# Substitutions in a minibinder against RuvC

The target, bacterial crossover junction endodeoxyribonuclease RuvC: MRILGIDPGYGRIGFGVIDKIGNTFKLIDFGVIETDKNADLNKRLLEIYEKMNELINKYNPDEAAVESLFFFKNVKTAIQVGEARGVILLTLQQAGLVIAEYTPYQVKQAITGYGRAEKGQIQRMLKTIFNLKKTPTPDDAADAIAIAFCHGNYRRF

The starting minibinder, 82 residues long: SEENLELIRESTESWREFRENFLDFVANPGGDNEYIKDMILELSGEPDLSAEQQVAIATRSFRRGLRDGLTYMSIFIRKLLQ

Structure prediction before any mutation:
Amino acid sequence: MRILGIDPGYGRIGFGVIDKIGNTFKLIDFGVIETDKNADLNKRLLEIYEKMNELINKYNPDEAAVESLFFFKNVKTAIQVGEARGVILLTLQQAGLVIAEYTPYQVKQAITGYGRAEKGQIQRMLKTIFNLKKTPTPDDAADAIAIAFCHGNYRRF
Amino acid sequence: SEENLELIRESTESWREFRENFLDFVANPGGDNEYIKDMILELSGEPDLSAEQQVAIATRSFRRGLRDGLTYMSIFIRKLLQ
């Protein structure tokens, strides 16, 4: 089963692609989608739409996992992320993917068991879980791998 | 490896903290345990849950964390022995 994990954002969107084979997880690819910060909102949303469809076509995932939207301290940031997240969800739904959502705590707990961990702990856990030679970068991509893993781990139960 | 030993040490300390706060919370569910209350809010998004609802969410989270923690300890020990 191939899982696409998405860390939604307005300016940068993290993605991670993993395969779950029985109880084994394999990291296939990861990265970020960045939009033109000088473009207006409508053009940036269109770019997100197009690049999300490129990701879906490239990796042909079976299911998608997206981080839940809650507890934003900045209203402007929350609105912008919400708009980008809406476009992301549309691409996933149009592709017919099973879509699952997870809170930040659920993602952290799936990786560590205890739910409270600094970014560095999460990244080191991912390196060990996926048997990587180095920690995934940038942080948004690492977070997206964690979201994908969380979905694969939740389906075990 | 040295990295796996560090992960075991960090996980052991973080798990102790979670366990201690969970036990404190279930012993006094109307209290002010910030660790567990912040976790419940982050899991549920609901600031006005009843004490019964809070205990249920915390208990489910603790049971899941225990299951996953045992799984990861097995992985870390296997890698340590390589």

The site is a group of target helices and loops. The binder's first helix lies against the target's Tyr114, Arg124 and Met125, its second against Tyr105 and Arg116, and its third along a surface that includes Gln109, Ala110, Thr128 and Tyr154. Nothing here is measured in a lab: the structures and the effect of every substitution are computed.

1. True or false: F18L with E42Y strengthens predicted binding. False; it becomes far weaker than for the starting design. In that design, binder Phe18 in helix 1 rests on target Tyr114, while binder Glu42 in helix 2 lies against target Phe70 and Tyr105 and forms a salt bridge with Arg116. The variant cannot be placed reliably on the target. Losing either the ring at 18 or the charge at 42 could be costly, and this round cannot separate them.

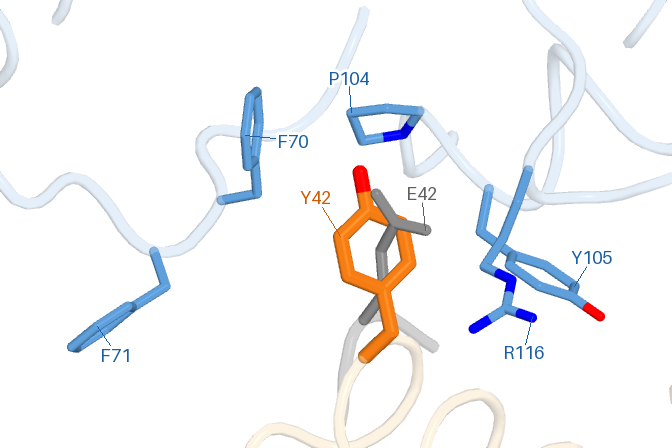
E42Y, with the old side chain in gray, the new one in orange, and target residues including Phe70, Tyr105 and Arg116 in blue. Here and below, any dashes link polar atoms that lie close in one sampled model; the discussion ignores those that don't recur across predictions.

2. Is complex formation favoured or disfavoured by L41G? Neither; the prediction is about the same. Binder Leu41, in helix 2, has no steady contact with the target, and glycine only grazes target Phe70 and Phe71. The leucine apparently contributes little to the interface. The starting design remains the best design so far.

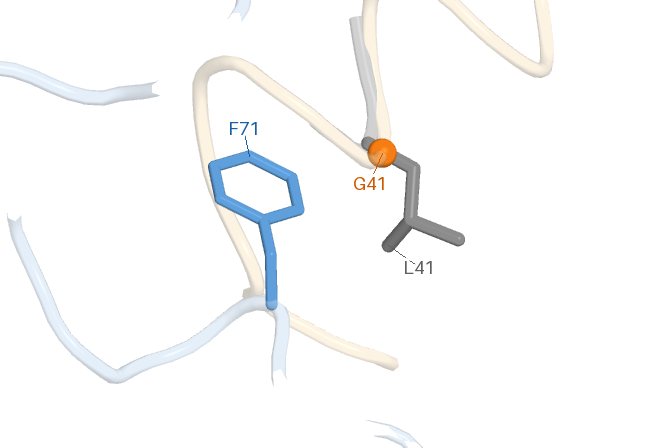
L41G beside target Phe71.

3. How would binding shift if the binder took on M39F? It is predicted to weaken sharply. Binder Met39, in helix 2, sits against target Tyr105, and with phenylalanine no dependable bound arrangement emerges. Both side chains are hydrophobic, but a rigid ring may not fit where flexible methionine does.

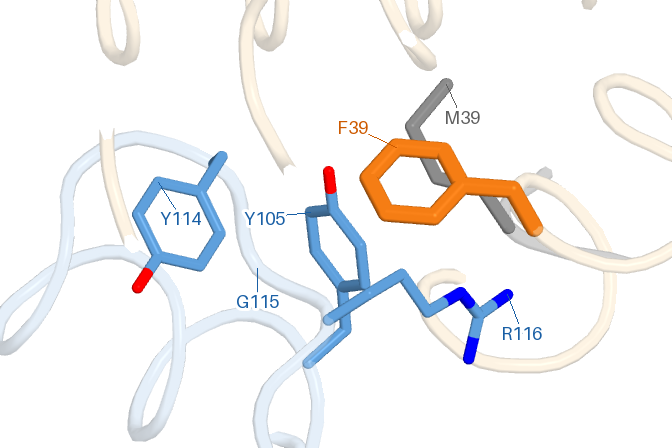
M39F laid onto the earlier design's pose, near target Tyr105, Tyr114 and Arg116.

4. Would W15Y count as an affinity-maturing substitution? No, it erodes predicted affinity. Binder Trp15, in helix 1, only brushes target Gly113 and Tyr114, and the tyrosine variant's position on the target is uncertain. Such light contact does not readily explain the loss, though the larger ring may help support the binder beside this loop.

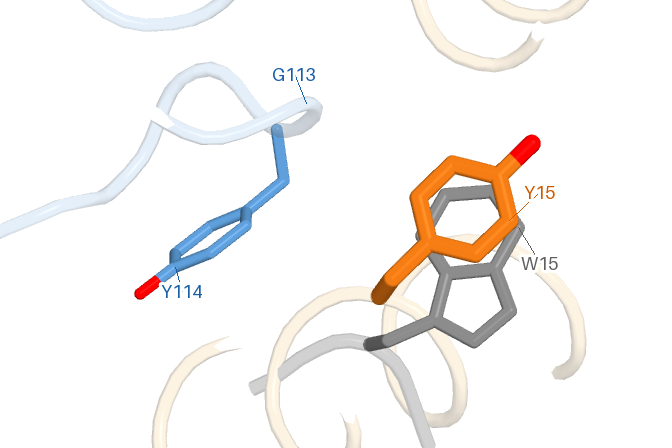
W15Y beside target Gly113 and Tyr114.

5. True or false: E42Q with R67P strengthens binding. False; modelled binding is much weaker, and the complex has no reliable geometry. Glutamine cannot keep binder Glu42's salt bridge to target Arg116. Proline replaces binder Arg67, which leans on target Phe157, and may distort helix 3 because it lacks a backbone amide hydrogen. Either substitution could be responsible.

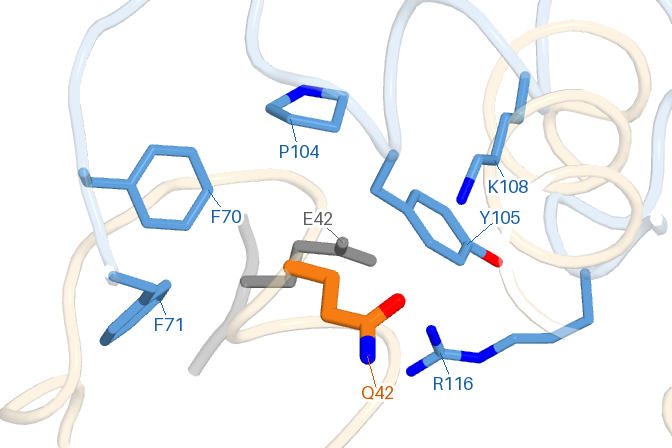
E42Q laid onto the earlier design's pose, near target Phe70, Tyr105 and Arg116.

6. Is complex formation favoured or disfavoured by Y72I? Favoured, the prediction says. Binder Tyr72, in helix 3, hydrogen-bonds to the backbone of target Ala110 and contacts Ala110, Ile111, Thr112 and Phe149. Isoleucine instead nestles among target Ile111, Ile129 and Phe149, a nonpolar patch that seems to suit a branched hydrocarbon. Elsewhere, binder Asp68 trades a hydrogen bond to target Asn153 for contact with Ala110, binder Lys79 loses its hydrogen bond to target Asn131, and binder Glu42 leaves target Phe70. Y72I is carried forward in the best design so far.

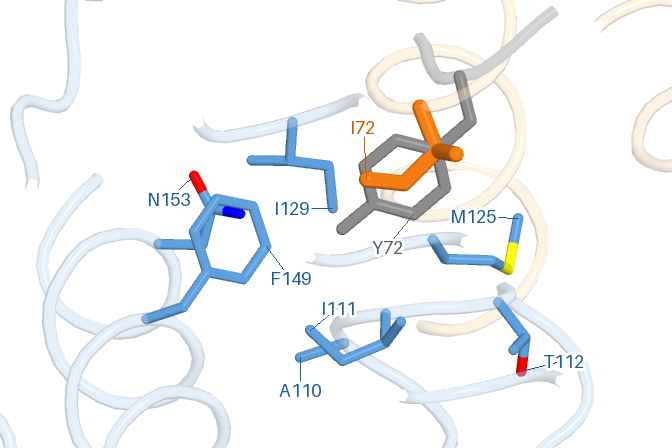
Y72I among target Ala110, Ile111, Ile129 and Phe149.

7. How would binding shift with Y35T? It is expected to weaken. Binder Tyr35, in helix 2, lies along target Arg116 and hydrogen-bonds to it through its own backbone. Threonine hardly reaches target Tyr114 or Arg116, and binder Trp15 loses its packing against target Gly113. A new hydrogen bond from binder Glu42 to the backbone of target Tyr105 apparently cannot replace a broad ring beside the arginine.

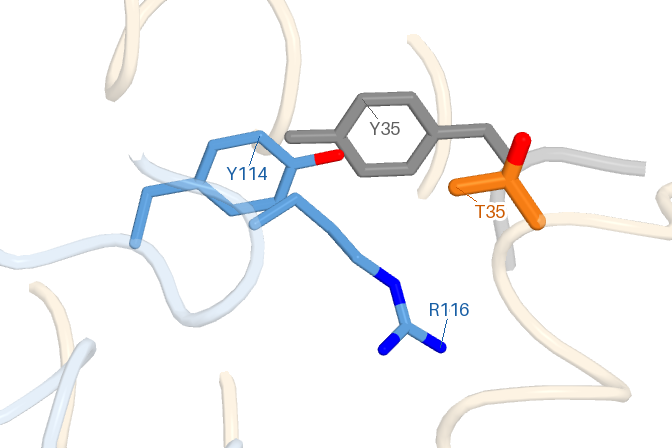
Y35T beside target Tyr114 and Arg116.

8. Would F18Y be considered affinity-maturing? No, computed affinity stays about flat. Either ring at binder position 18 rests against target Tyr114, so the added hydroxyl seems to be tolerated without contributing. The best design so far keeps phenylalanine.

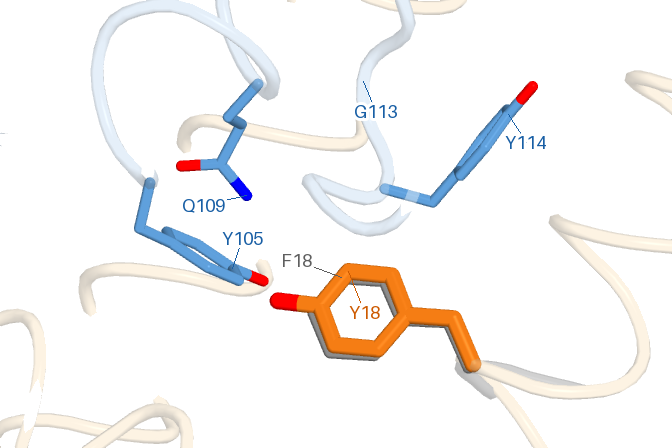
F18Y near target Tyr105, Gln109 and Tyr114.

9. True or false: G69F strengthens binding. True, predicted binding improves. Binder position 69, in helix 3, only skims target Thr112 and Gly113 with either residue, so the contacts do not explain the gain. One possibility is that replacing flexible glycine steadies the helix. G69F joins Y72I in the best design so far.

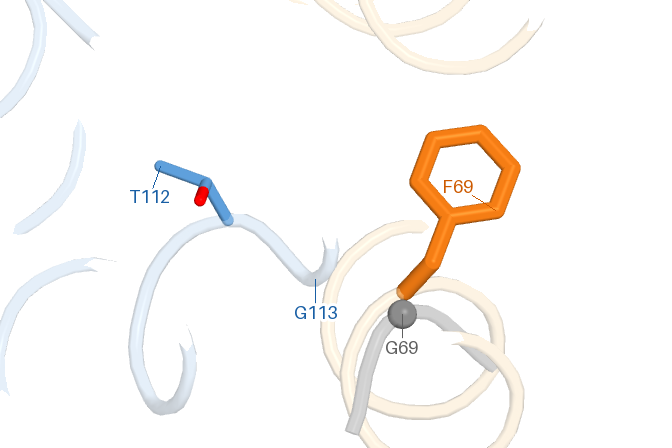
G69F beside target Thr112 and Gly113.

10. Is complex formation favoured or disfavoured by D38E with G65H? Strongly disfavoured, as modelled. Binder position 38, in helix 2, stays at the fringe of target Arg116. In helix 3, binder Gly65 scarcely meets target Gln109 and Gly113, whereas histidine presses against Tyr105 and Gln109 and hydrogen-bonds to them. Binder Ser11 and Asp68 also gain hydrogen bonds, but binder Trp15 loses its packing on target Gly113 and Tyr114, and binder Glu3 its salt bridge to target Lys127. The added bulk may push the binder out of register, though neither substitution is tested alone.

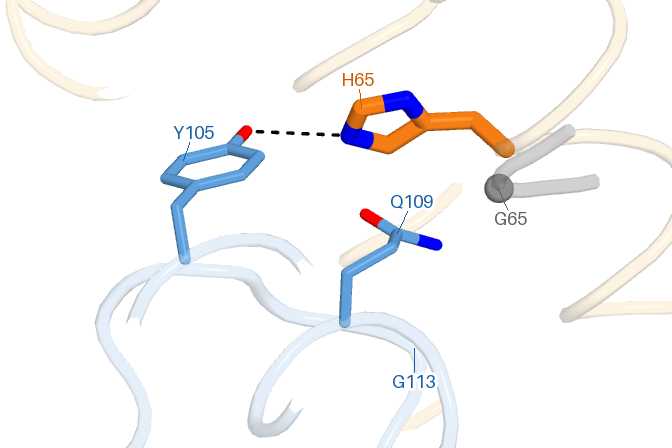
G65H near target Tyr105, Gln109 and Gly113.

11. How would binding shift if the binder took on S61D? It would weaken greatly, by prediction. Binder Ser61, in helix 3, hydrogen-bonds to target Gln109 through both backbone and side chain. Aspartate keeps the side-chain link and adds packing and a hydrogen bond with target Tyr105, but drops the backbone link. Binder Trp15 also slips from target Tyr114, and binder Ile72 from target Ile129. A larger, charged residue here seems to gain local contacts at the expense of the wider fit.

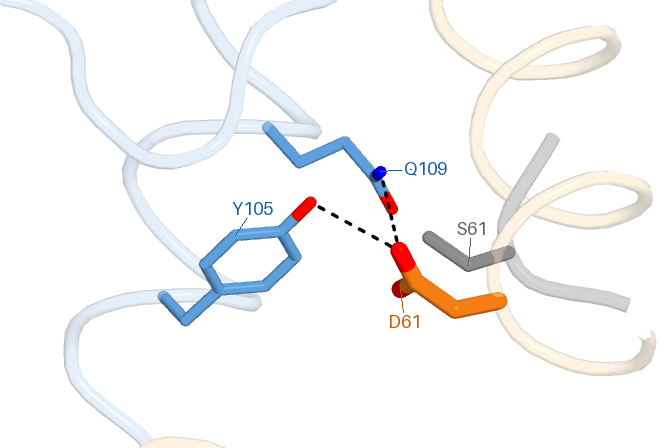
S61D beside target Tyr105 and Gln109.

12. Would W15F with S61D mature affinity? No, the pair erodes predicted affinity. Binder Phe15 keeps tryptophan's contact with target Gly113 but not with Tyr114. Binder Asp61 again engages target Tyr105 and Gln109, this time retaining the backbone hydrogen bond. Packing is lost between binder Tyr35 and target Arg116, and between binder Ile72 and target Ile129. The setback is smaller than with S61D alone, so phenylalanine may help accommodate the aspartate, but neither is kept.

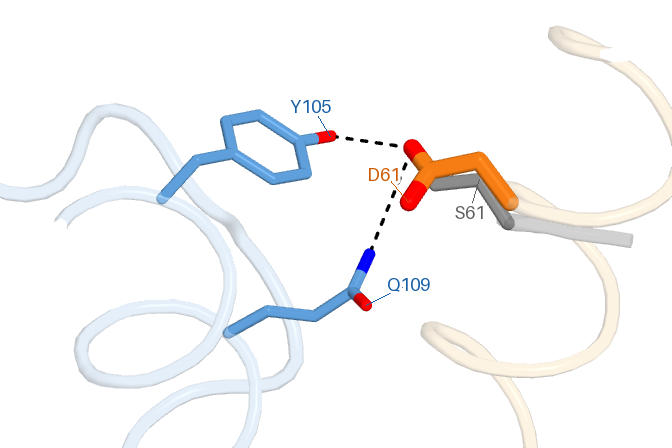
S61D in the paired variant, beside target Tyr105 and Gln109.

13. True or false: D68F strengthens binding. True, computed binding improves. Binder Asp68, in helix 3, rests only on target Ala110, whereas phenylalanine spreads across Gln109, Ala110, Asn153 and Tyr154. The ring probably covers this surface better and avoids the cost of partly burying a charge. Binder Asp38 also gains a salt bridge to target Arg116. The best design so far now carries D68F, G69F and Y72I.

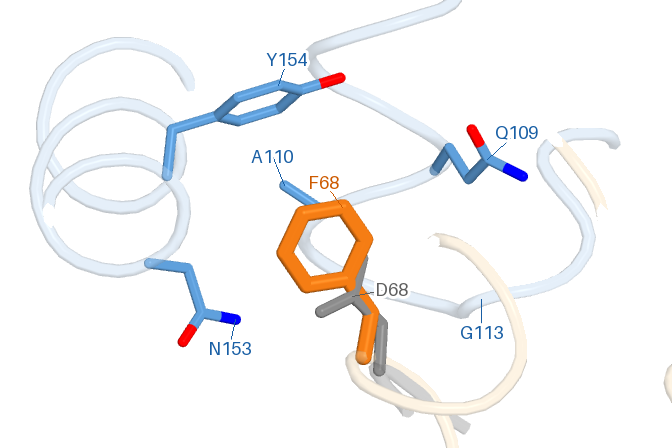
D68F among target Gln109, Ala110, Asn153 and Tyr154.

14. Is complex formation favoured or disfavoured by S14G? Neither; it is predicted to be essentially unaffected. Binder Ser14, in helix 1, sits against target Tyr114, and glycine keeps only a glancing contact. Target Arg116 switches its salt bridge from binder Asp38 to Glu42 and bonds to the backbone of binder Tyr35, while binder Ser11 hydrogen-bonds to target Gln121. The serine at 14 looks dispensable, but the best design so far is unchanged.

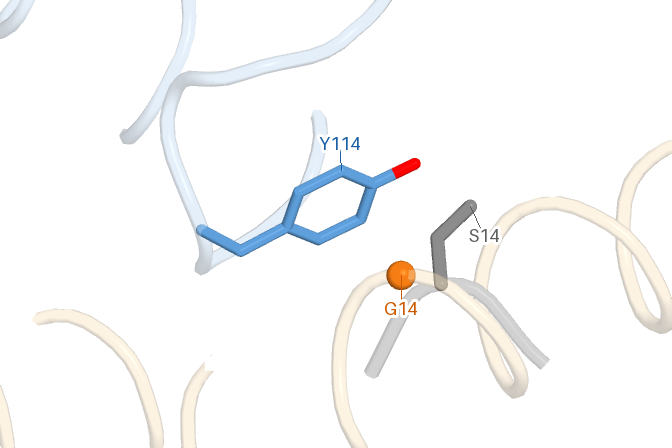
S14G beside target Tyr114.

15. How would binding shift with L7P and R67L? It is expected to weaken severely. Binder Leu7, in helix 1, lies against target Arg124 and Met125. Binder Arg67 hydrogen-bonds to the backbone of target Asn153, though it sits near the like charge of target Arg156. The variant has no trustworthy placement. Proline may disrupt helix 1, and leucine's side chain cannot make arginine's hydrogen bond, but their shares of the loss are unknown.

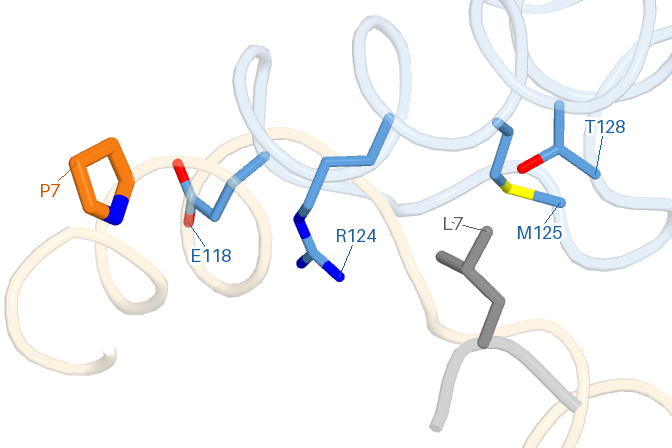
L7P laid onto the earlier design's pose, near target Arg124, Met125 and Thr128.

16. Would W15L with L43T be an affinity-maturing change? No, modelled affinity falls steeply. Binder Trp15 packs against target Gly113 and Tyr114, and binder Leu43, in helix 2, against target Tyr105. Their smaller replacements make only faint contact, and binder Phe18 also loses its hold on target Tyr114. Binder Leu41 now meets target Phe71, and the bonds around target Arg116 rearrange. Thinner packing on the target's tyrosines is a plausible cause, although it cannot be assigned to either substitution.

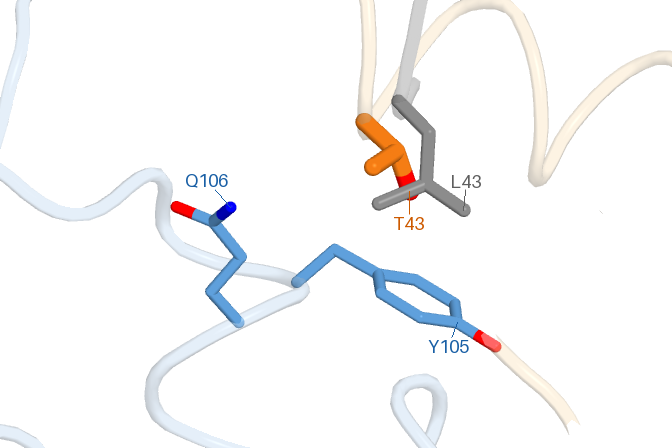
L43T beside target Tyr105 and Gln106.

17. True or false: N4I with S14G strengthens binding. True, binding is predicted to improve. In helix 1, binder Asn4 hydrogen-bonds to target Thr128, whereas isoleucine packs against it. Binder Gly14 again only grazes target Tyr114, and target Arg116 changes partners as in round 14. Since S14G alone makes little difference to the same design, N4I probably supplies the gain, perhaps through nonpolar contact with threonine's methyl group. Both substitutions are kept.

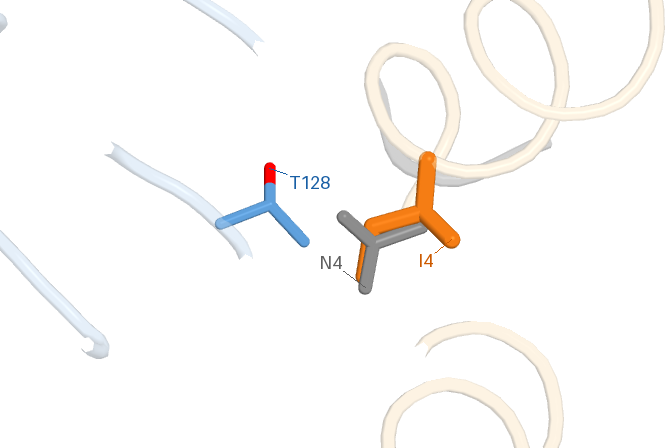
N4I beside target Thr128.

The best design overall carries N4I, S14G, D68F, G69F and Y72I. Its interface is modelled with confidence, and it is predicted to bind far better than the starting design.

Its sequence: SEEILELIRESTEGWREFRENFLDFVANPGGDNEYIKDMILELSGEPDLSAEQQVAIATRSFRRGLRFFLTIMSIFIRKLLQ

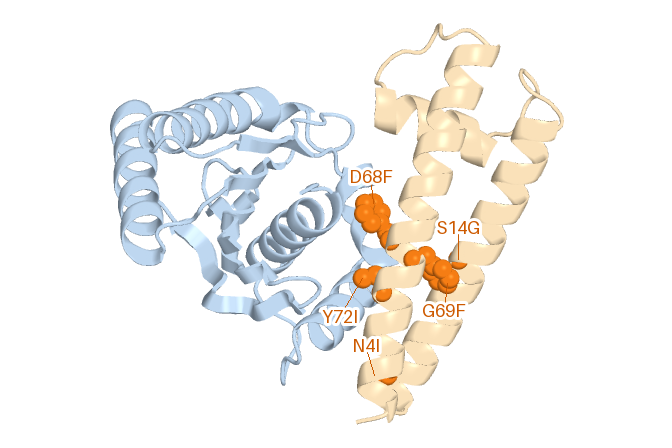
The whole final complex, with the target in pale blue, the binder in pale orange and the side chains that differ from the start as orange spheres.

Against this target, the predictions favour hydrophobic side chains on binder helix 3: isoleucine at 72 for target Ile111 and Phe149, and phenylalanine at 68 for the surface around target Ala110 and Tyr154. Phenylalanine at 69 helps too, with little direct contact. On helix 1, they appear to favour isoleucine at 4 against target Thr128, along with tryptophan at 15 and an aromatic ring at 18 beside target Tyr114. On helix 2, they favour tyrosine at 35 along target Arg116 and flexible methionine at 39 against target Tyr105. Binder Leu7, Leu43 and the salt-bridging Glu42 also look worth keeping, though each is changed only as part of a pair, while positions 14 and 41 tolerate glycine.

Near target Gln109, the predictions favour small, neutral binder residues: serine at 61 and, less certainly, glycine at 65. They argue against aspartate at 61, phenylalanine at 39, a short side chain at 35 and probably proline within the helices. They also suggest avoiding new hydrogen bonds that come at the price of packing elsewhere in the interface.